# Redesigning a nanobody against a plasmid stabilization protein

The target is a plasmid stabilization protein from Campylobacterota, or possibly one domain of it. The site is a mostly helical surface.

Target sequence: MEQSVRFDLEFDVIVQFIAKDSPLRALKFFDEVIDKIENIPNNPYAYRKKENAIDKNVRELIYKGYTIPFEIDNKKQKIIILGIFNQNLWE

Starting nanobody: QVQLQESGGGLVQAGGSLRLSCAASGNISPYSTEGWYRQAPGKEREFVAAILSENVILYADSVKGRFTISRDNAKNTVYLQMNSLKPEDTAVYYCASKSRSYWGQGTQVTVSS

Every structure and outcome here is computed rather than measured, with designs judged at their predicted interface. Each design modifies the incumbent, the best so far, and only improvements carry forward. Numbering is sequential along each chain, and all replacements are in the binder.

## What do serine 53 to valine and serine 99 to valine do?

They make a poorer predicted binder. Ser53, in the CDR2 loop, hydrogen-bonds to target Asp12, while Ser99 in CDR3 rests against target Asp31. Valine has no hydroxyl to offer these acids, but without a reliable pose the cause is uncertain.

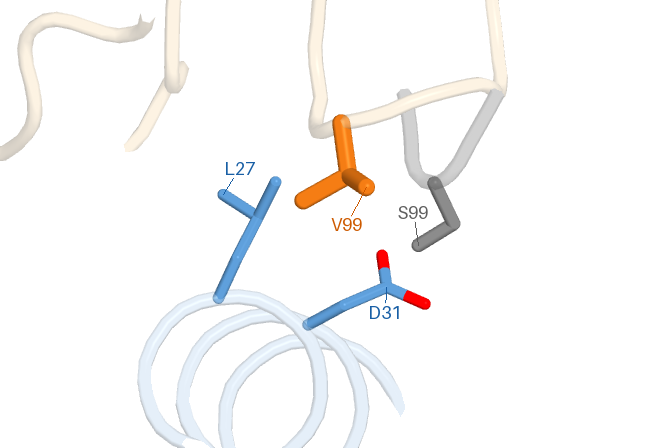
Serine 99 (gray) to valine (orange), with target Leu27 and Asp31 (blue). Here and below, any dashes link polar atoms that lie close in one sampled model; the text goes by what most predictions agree on, which may be fewer bonds.

## How does leucine 52 to alanine fare?

This is a better predicted binder and becomes the incumbent. In CDR2, Leu52 touches target Leu27 and Phe30; alanine keeps only Phe30. Binder Thr33 and Ala50 now reach Leu27, and Thr33 also meets target Asp31, suggesting that less bulk lets neighboring residues settle closer.

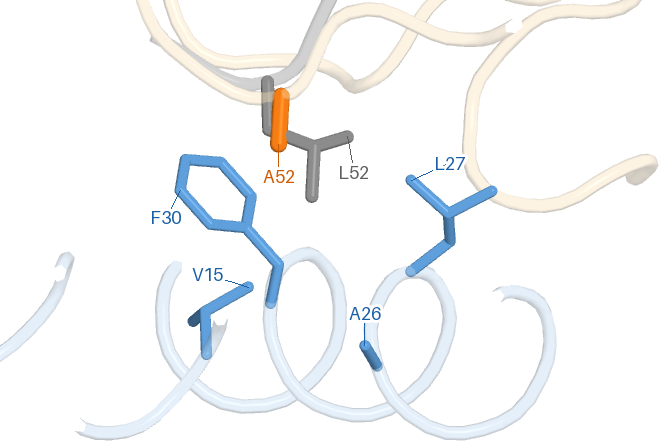
Leucine 52 to alanine, with target Leu27 and Phe30.

## What about alanine 50 to valine and serine 99 to lysine?

The design is a poorer predicted binder. Val50 in CDR2 adds target Phe30 and Lys99 reaches target Asp35, but Ser99's hydrogen bonds to target Leu27 and Asp31 disappear. The pose shifts, and binder Thr33 loses both of those partners too. A new salt bridge from binder Arg100 to Asp31 apparently cannot compensate.

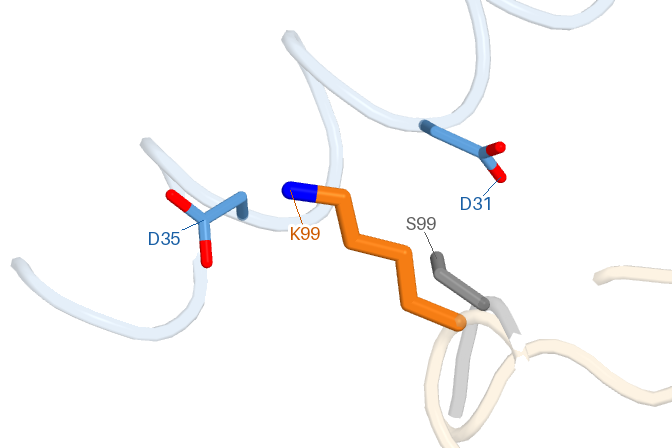
Serine 99 to lysine near target Asp31 and Asp35, with the old binder overlaid on the new pose.

## What follows from valine 56 to tyrosine?

A far poorer predicted binder results. Val56 in CDR2 sits against target Asp12 and Gln16. A large ring may not fit there, though the model cannot place this design with confidence.

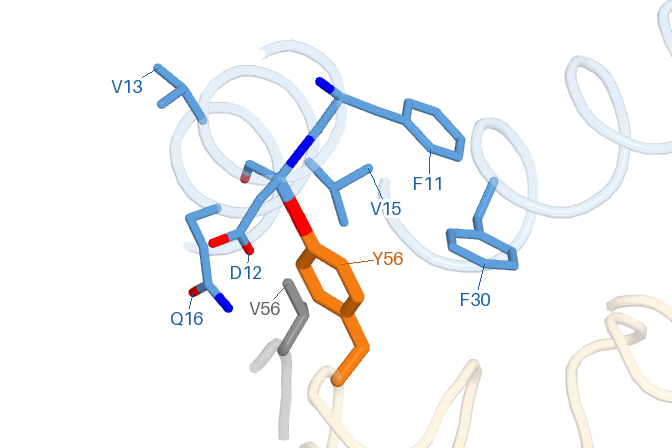
Valine 56 to tyrosine, with target Asp12, Val15 and Gln16.

## How does serine 99 to leucine compare?

It is a far poorer predicted binder, with no dependable pose. Ser99 hydrogen-bonds to target Asp31 and the backbone of target Leu27. Leucine's greasy, branched side chain may fit this polar arrangement badly.

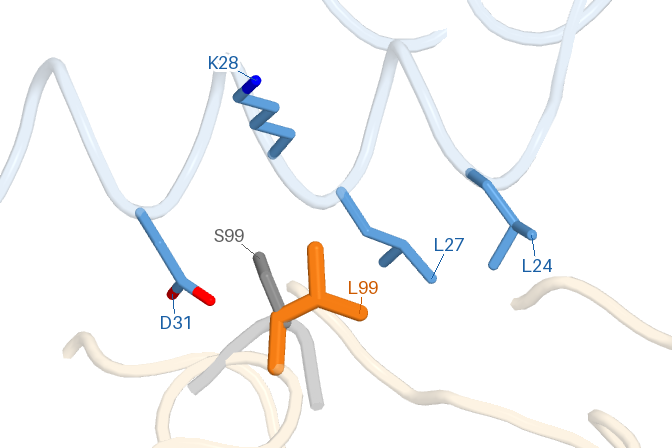
Serine 99 to leucine, with target Leu27, Lys28 and Asp31.

## What does lysine 98 to glycine do?

The replacement gives a poorer predicted binder. Lys98 in CDR3 lies against target Asp31 and forms a salt bridge with target Asp35. Glycine only grazes Asp31, so the missing side-chain contacts probably explain the loss.

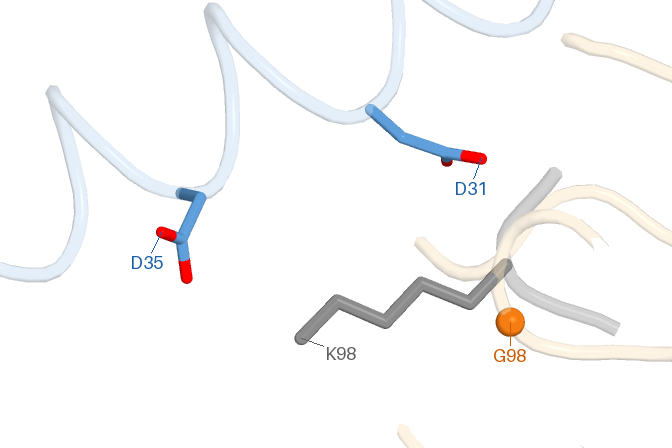
Lysine 98 to glycine, with target Asp31 and Asp35.

## What about leucine 58 to glutamate?

This design is a far poorer predicted binder. Framework residue Leu58 covers a hydrophobic patch of target Ala19, Pro23 and Leu27. The new pose is uncertain, but burying a charge there is likely costly.

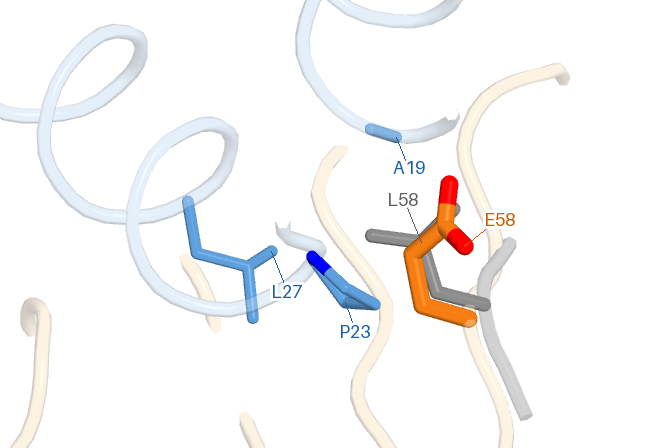
Leucine 58 to glutamate, with target Ala19, Pro23 and Leu27.

## How do tyrosine 31 to leucine, threonine 33 to serine and leucine 58 to phenylalanine fare?

Together they make a far better predicted binder, and all three carry forward. Phe58 keeps leucine's contacts and adds target Val15 and Ala26. In CDR1, Leu31 still touches target Ile34, while Ser33 packs less than threonine but retains the hydrogen bonds to target Asp31. Binder Ser99 gains packing against target Leu27 and Lys28. Broader hydrophobic coverage may help, but no single replacement can claim the gain.

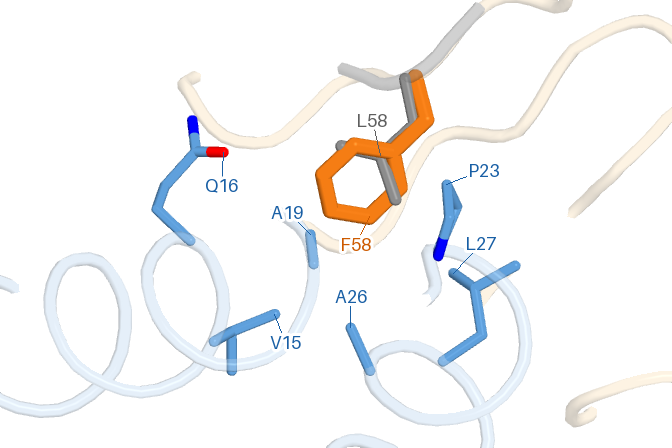
Leucine 58 to phenylalanine, with target Val15, Ala19, Pro23, Ala26 and Leu27.

## What do serine 33 to methionine and valine 56 to histidine do?

They yield a far poorer predicted binder, without a trustworthy pose. Methionine removes Ser33's hydroxyl beside target Asp31, and histidine may crowd Val56's place against target Asp12, Val15 and Gln16. Either could be responsible.

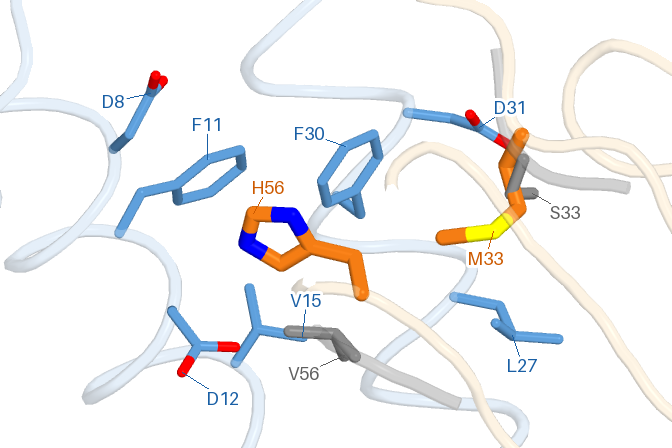
Serine 33 to methionine and valine 56 to histidine, with target Asp12, Phe30 and Asp31.

## What about serine 32 to alanine and serine 53 to threonine?

The result is a comparable predicted binder, so the incumbent stays. CDR1 position 32 only brushes the target either way. Thr53 trades the hydrogen bond to target Asp12 for contact with target Phe30, while binder Val56 loses target Val15 and Gln16. That bond appears replaceable.

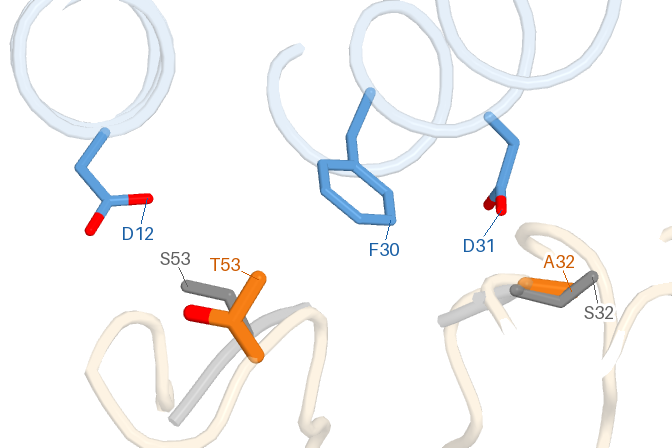
Serine 32 to alanine and serine 53 to threonine, with target Asp12, Phe30 and Asp31.

## How do lysine 98 to histidine and serine 99 to tyrosine compare?

This is about as good a predicted binder, and neither replacement is kept. His98 swaps the salt bridge with target Asp35 for a hydrogen bond. Tyr99 adds target Leu24 and keeps its backbone bond to target Asp31, but loses the bond to target Lys28's backbone. The trades seem to cancel.

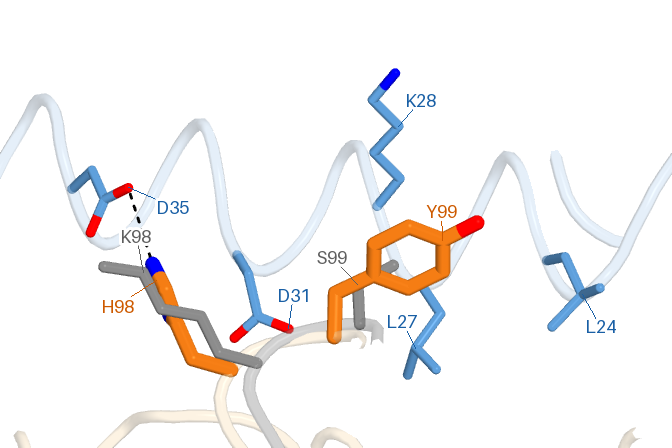
Lysine 98 to histidine and serine 99 to tyrosine, with target Leu24, Asp31 and Asp35.

## What follows from serine 32 to isoleucine and serine 33 to lysine?

The pair makes a far poorer predicted binder that cannot be placed reliably. Lysine might complement target Asp31 in charge, but may be too long for Ser33's spot beside target Phe30. Binder Ile32 could also contribute.

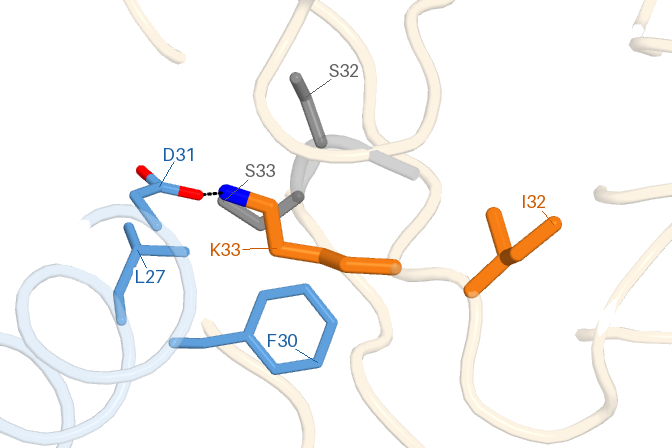
Serine 32 to isoleucine and serine 33 to lysine, with target Phe30 and Asp31.

## What do leucine 31 to arginine and phenylalanine 58 to leucine do?

They give a similar predicted binder, leaving the incumbent in place. Arg31 keeps target Ile34, hydrogen-bonds to target Met1 and Gln3, and forms a salt bridge with target Glu38. Leu58 gives up target Val15 and Ala26, so polar gains may offset lost packing.

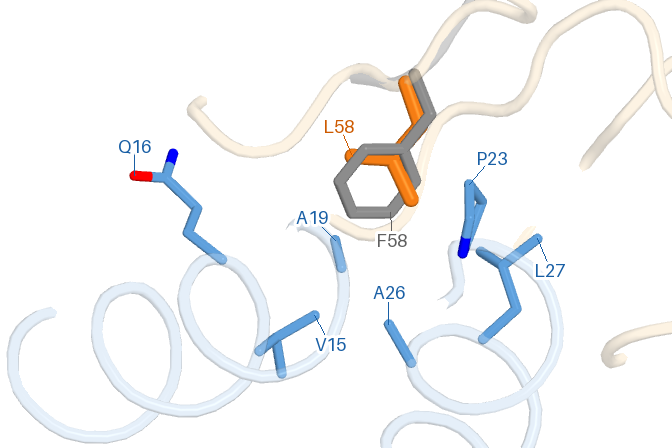
Phenylalanine 58 to leucine, with target Val15, Ala19, Pro23 and Ala26.

## How do leucine 31 to phenylalanine, serine 33 to asparagine and phenylalanine 58 to aspartate fare?

This is a far poorer predicted binder, with its pose unresolved. Aspartate seems ill suited to Phe58's hydrophobic patch, although the larger CDR1 residues could also disturb contacts with target Ile34 and Asp31.

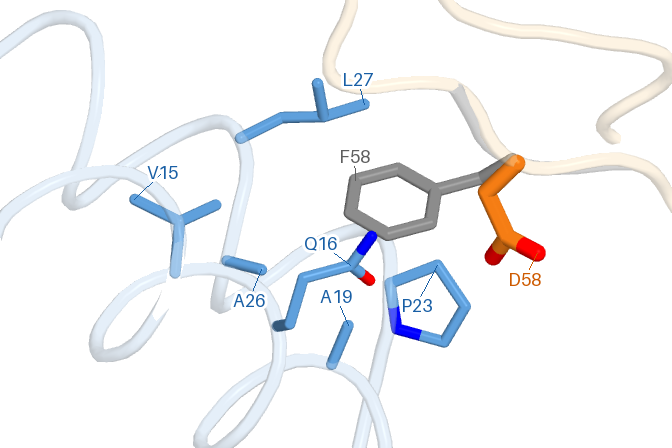
Phenylalanine 58 to aspartate, overlaid on the earlier pose, with target Ala19, Pro23 and Leu27.

## What about valine 56 to histidine and lysine 98 to tyrosine?

A far poorer predicted binder emerges. His56 hydrogen-bonds to target Asp12 but leaves target Gln16, and binder Ser53 loses its own bond to Asp12. Tyr98 replaces the salt bridge to target Asp35 with a hydrogen bond and leaves target Asp31. Binder Ser33 and Ser99 also lose packing, suggesting a looser fit.

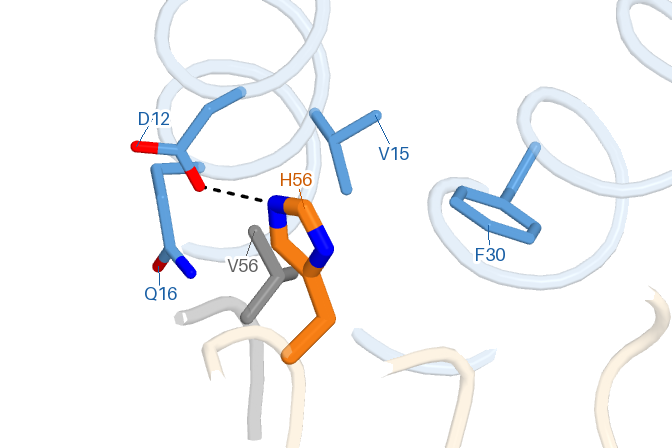
Valine 56 to histidine, with target Asp12, Val15 and Gln16.

## How do phenylalanine 58 to valine and lysine 98 to glycine compare?

They produce a far poorer predicted binder with no convincing pose. Valine probably covers less of the hydrophobic patch, while glycine cannot form the salt bridge to target Asp35.

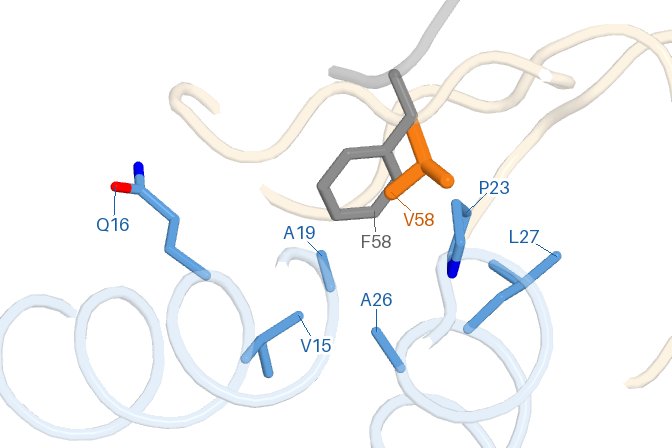
Phenylalanine 58 to valine, with target Ala19, Pro23 and Leu27.

## What do serine 32 to alanine and glutamate 34 to lysine do?

The design is a better predicted binder and becomes the incumbent. The contacts do not explain why. Position 32 still only skims target Phe30 and Asp31, and CDR1 position 34 has no stable target contact before or after. Binder Tyr37 and Phe47 even lose target Leu24, and Phe58 loses target Ala26. The charge reversal might suit the site's acids from a distance, but it is not tested alone.

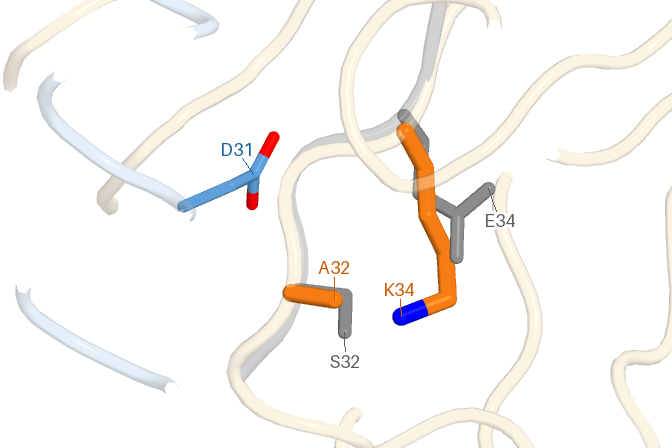
Serine 32 to alanine and glutamate 34 to lysine, with target Asp31.

## What follows from serine 29 to aspartate and phenylalanine 58 to methionine?

This is a roughly equal predicted binder and is not kept. Met58 touches the same target residues as phenylalanine. In CDR1, Asp29 exchanges serine's hydrogen bond to target Glu38 for a like charge near Glu38 and target Asp35. New contacts, including binder Asn55's hydrogen bond to target Asp12, may compensate.

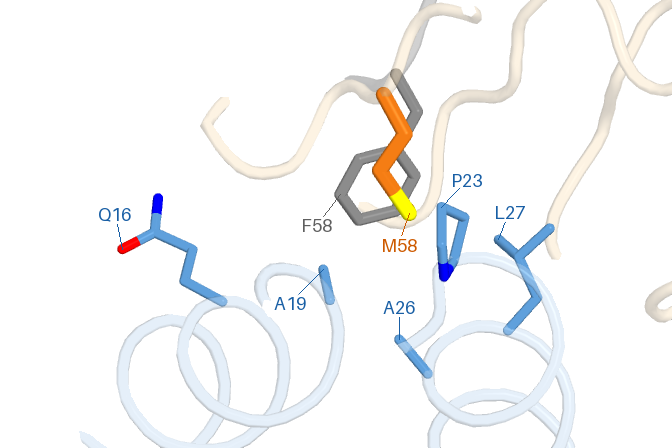
Phenylalanine 58 to methionine, with target Ala19, Pro23 and Leu27.

## How do serine 33 to tryptophan and serine 53 to methionine fare?

They make a far poorer predicted binder, lacking a reliable pose. The serines hydrogen-bond to target Asp31 and Asp12, respectively. Both replacements remove a hydroxyl and add bulk, which may obstruct a close approach.

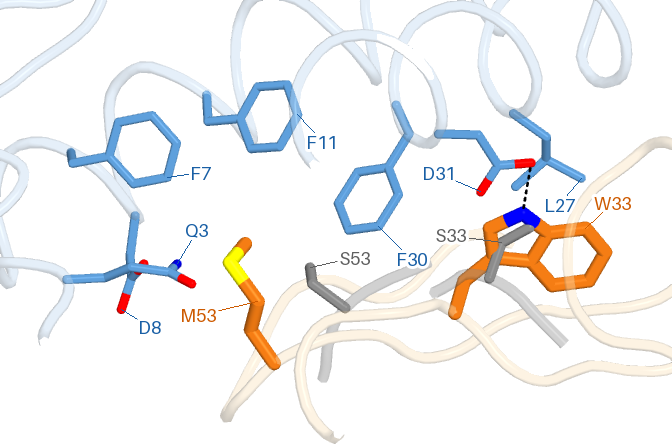
Serine 33 to tryptophan and serine 53 to methionine, with target Phe11, Phe30 and Asp31.

## The resulting nanobody

The best design combines tyrosine 31 to leucine, serine 32 to alanine, threonine 33 to serine, glutamate 34 to lysine, leucine 52 to alanine and leucine 58 to phenylalanine. It is a far better predicted binder than the start, with a confidently modelled interface.

Final sequence: QVQLQESGGGLVQAGGSLRLSCAASGNISPLASKGWYRQAPGKEREFVAAIASENVIFYADSVKGRFTISRDNAKNTVYLQMNSLKPEDTAVYYCASKSRSYWGQGTQVTVSS

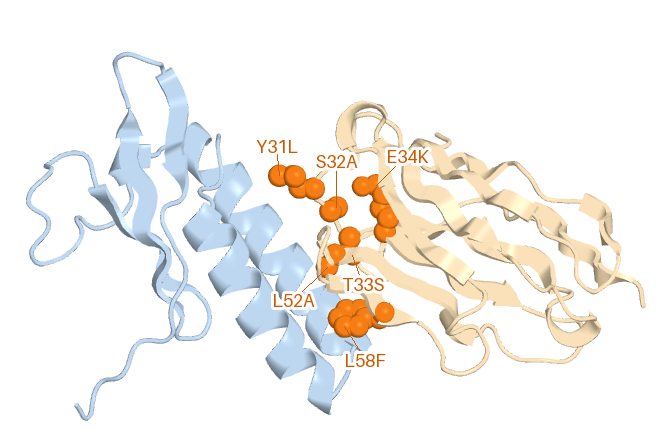
The final complex, with the target pale blue, the binder pale orange and replaced side chains as orange spheres.

## What this target wants

The predictions favor a sizable hydrophobic residue at binder position 58, covering target Ala19, Pro23 and Leu27. Phenylalanine serves, and leucine and methionine appear in comparable designs. Nearby, they favor compact binder residues: Ala50 against target Leu27, Ala52 against Phe30, Ser33 bonding to Asp31, and Val56 against Asp12 and Gln16.

They also favor polar partners for the target's acids. Binder Lys98 pairs with Asp35, Ser99 with Asp31, Ser53 with Asp12 and Ser29 with Glu38, though each can be exchanged in some combination. Binder Leu31 covers target Ile34, and Ala32 with Lys34 helps for unclear reasons.

The modelled results argue against a negative charge at binder position 58, rings at 56, glycine at 98, and valine, leucine or lysine at 99. Larger residues at 33 also look risky, though, like several of these, they appear only alongside other replacements.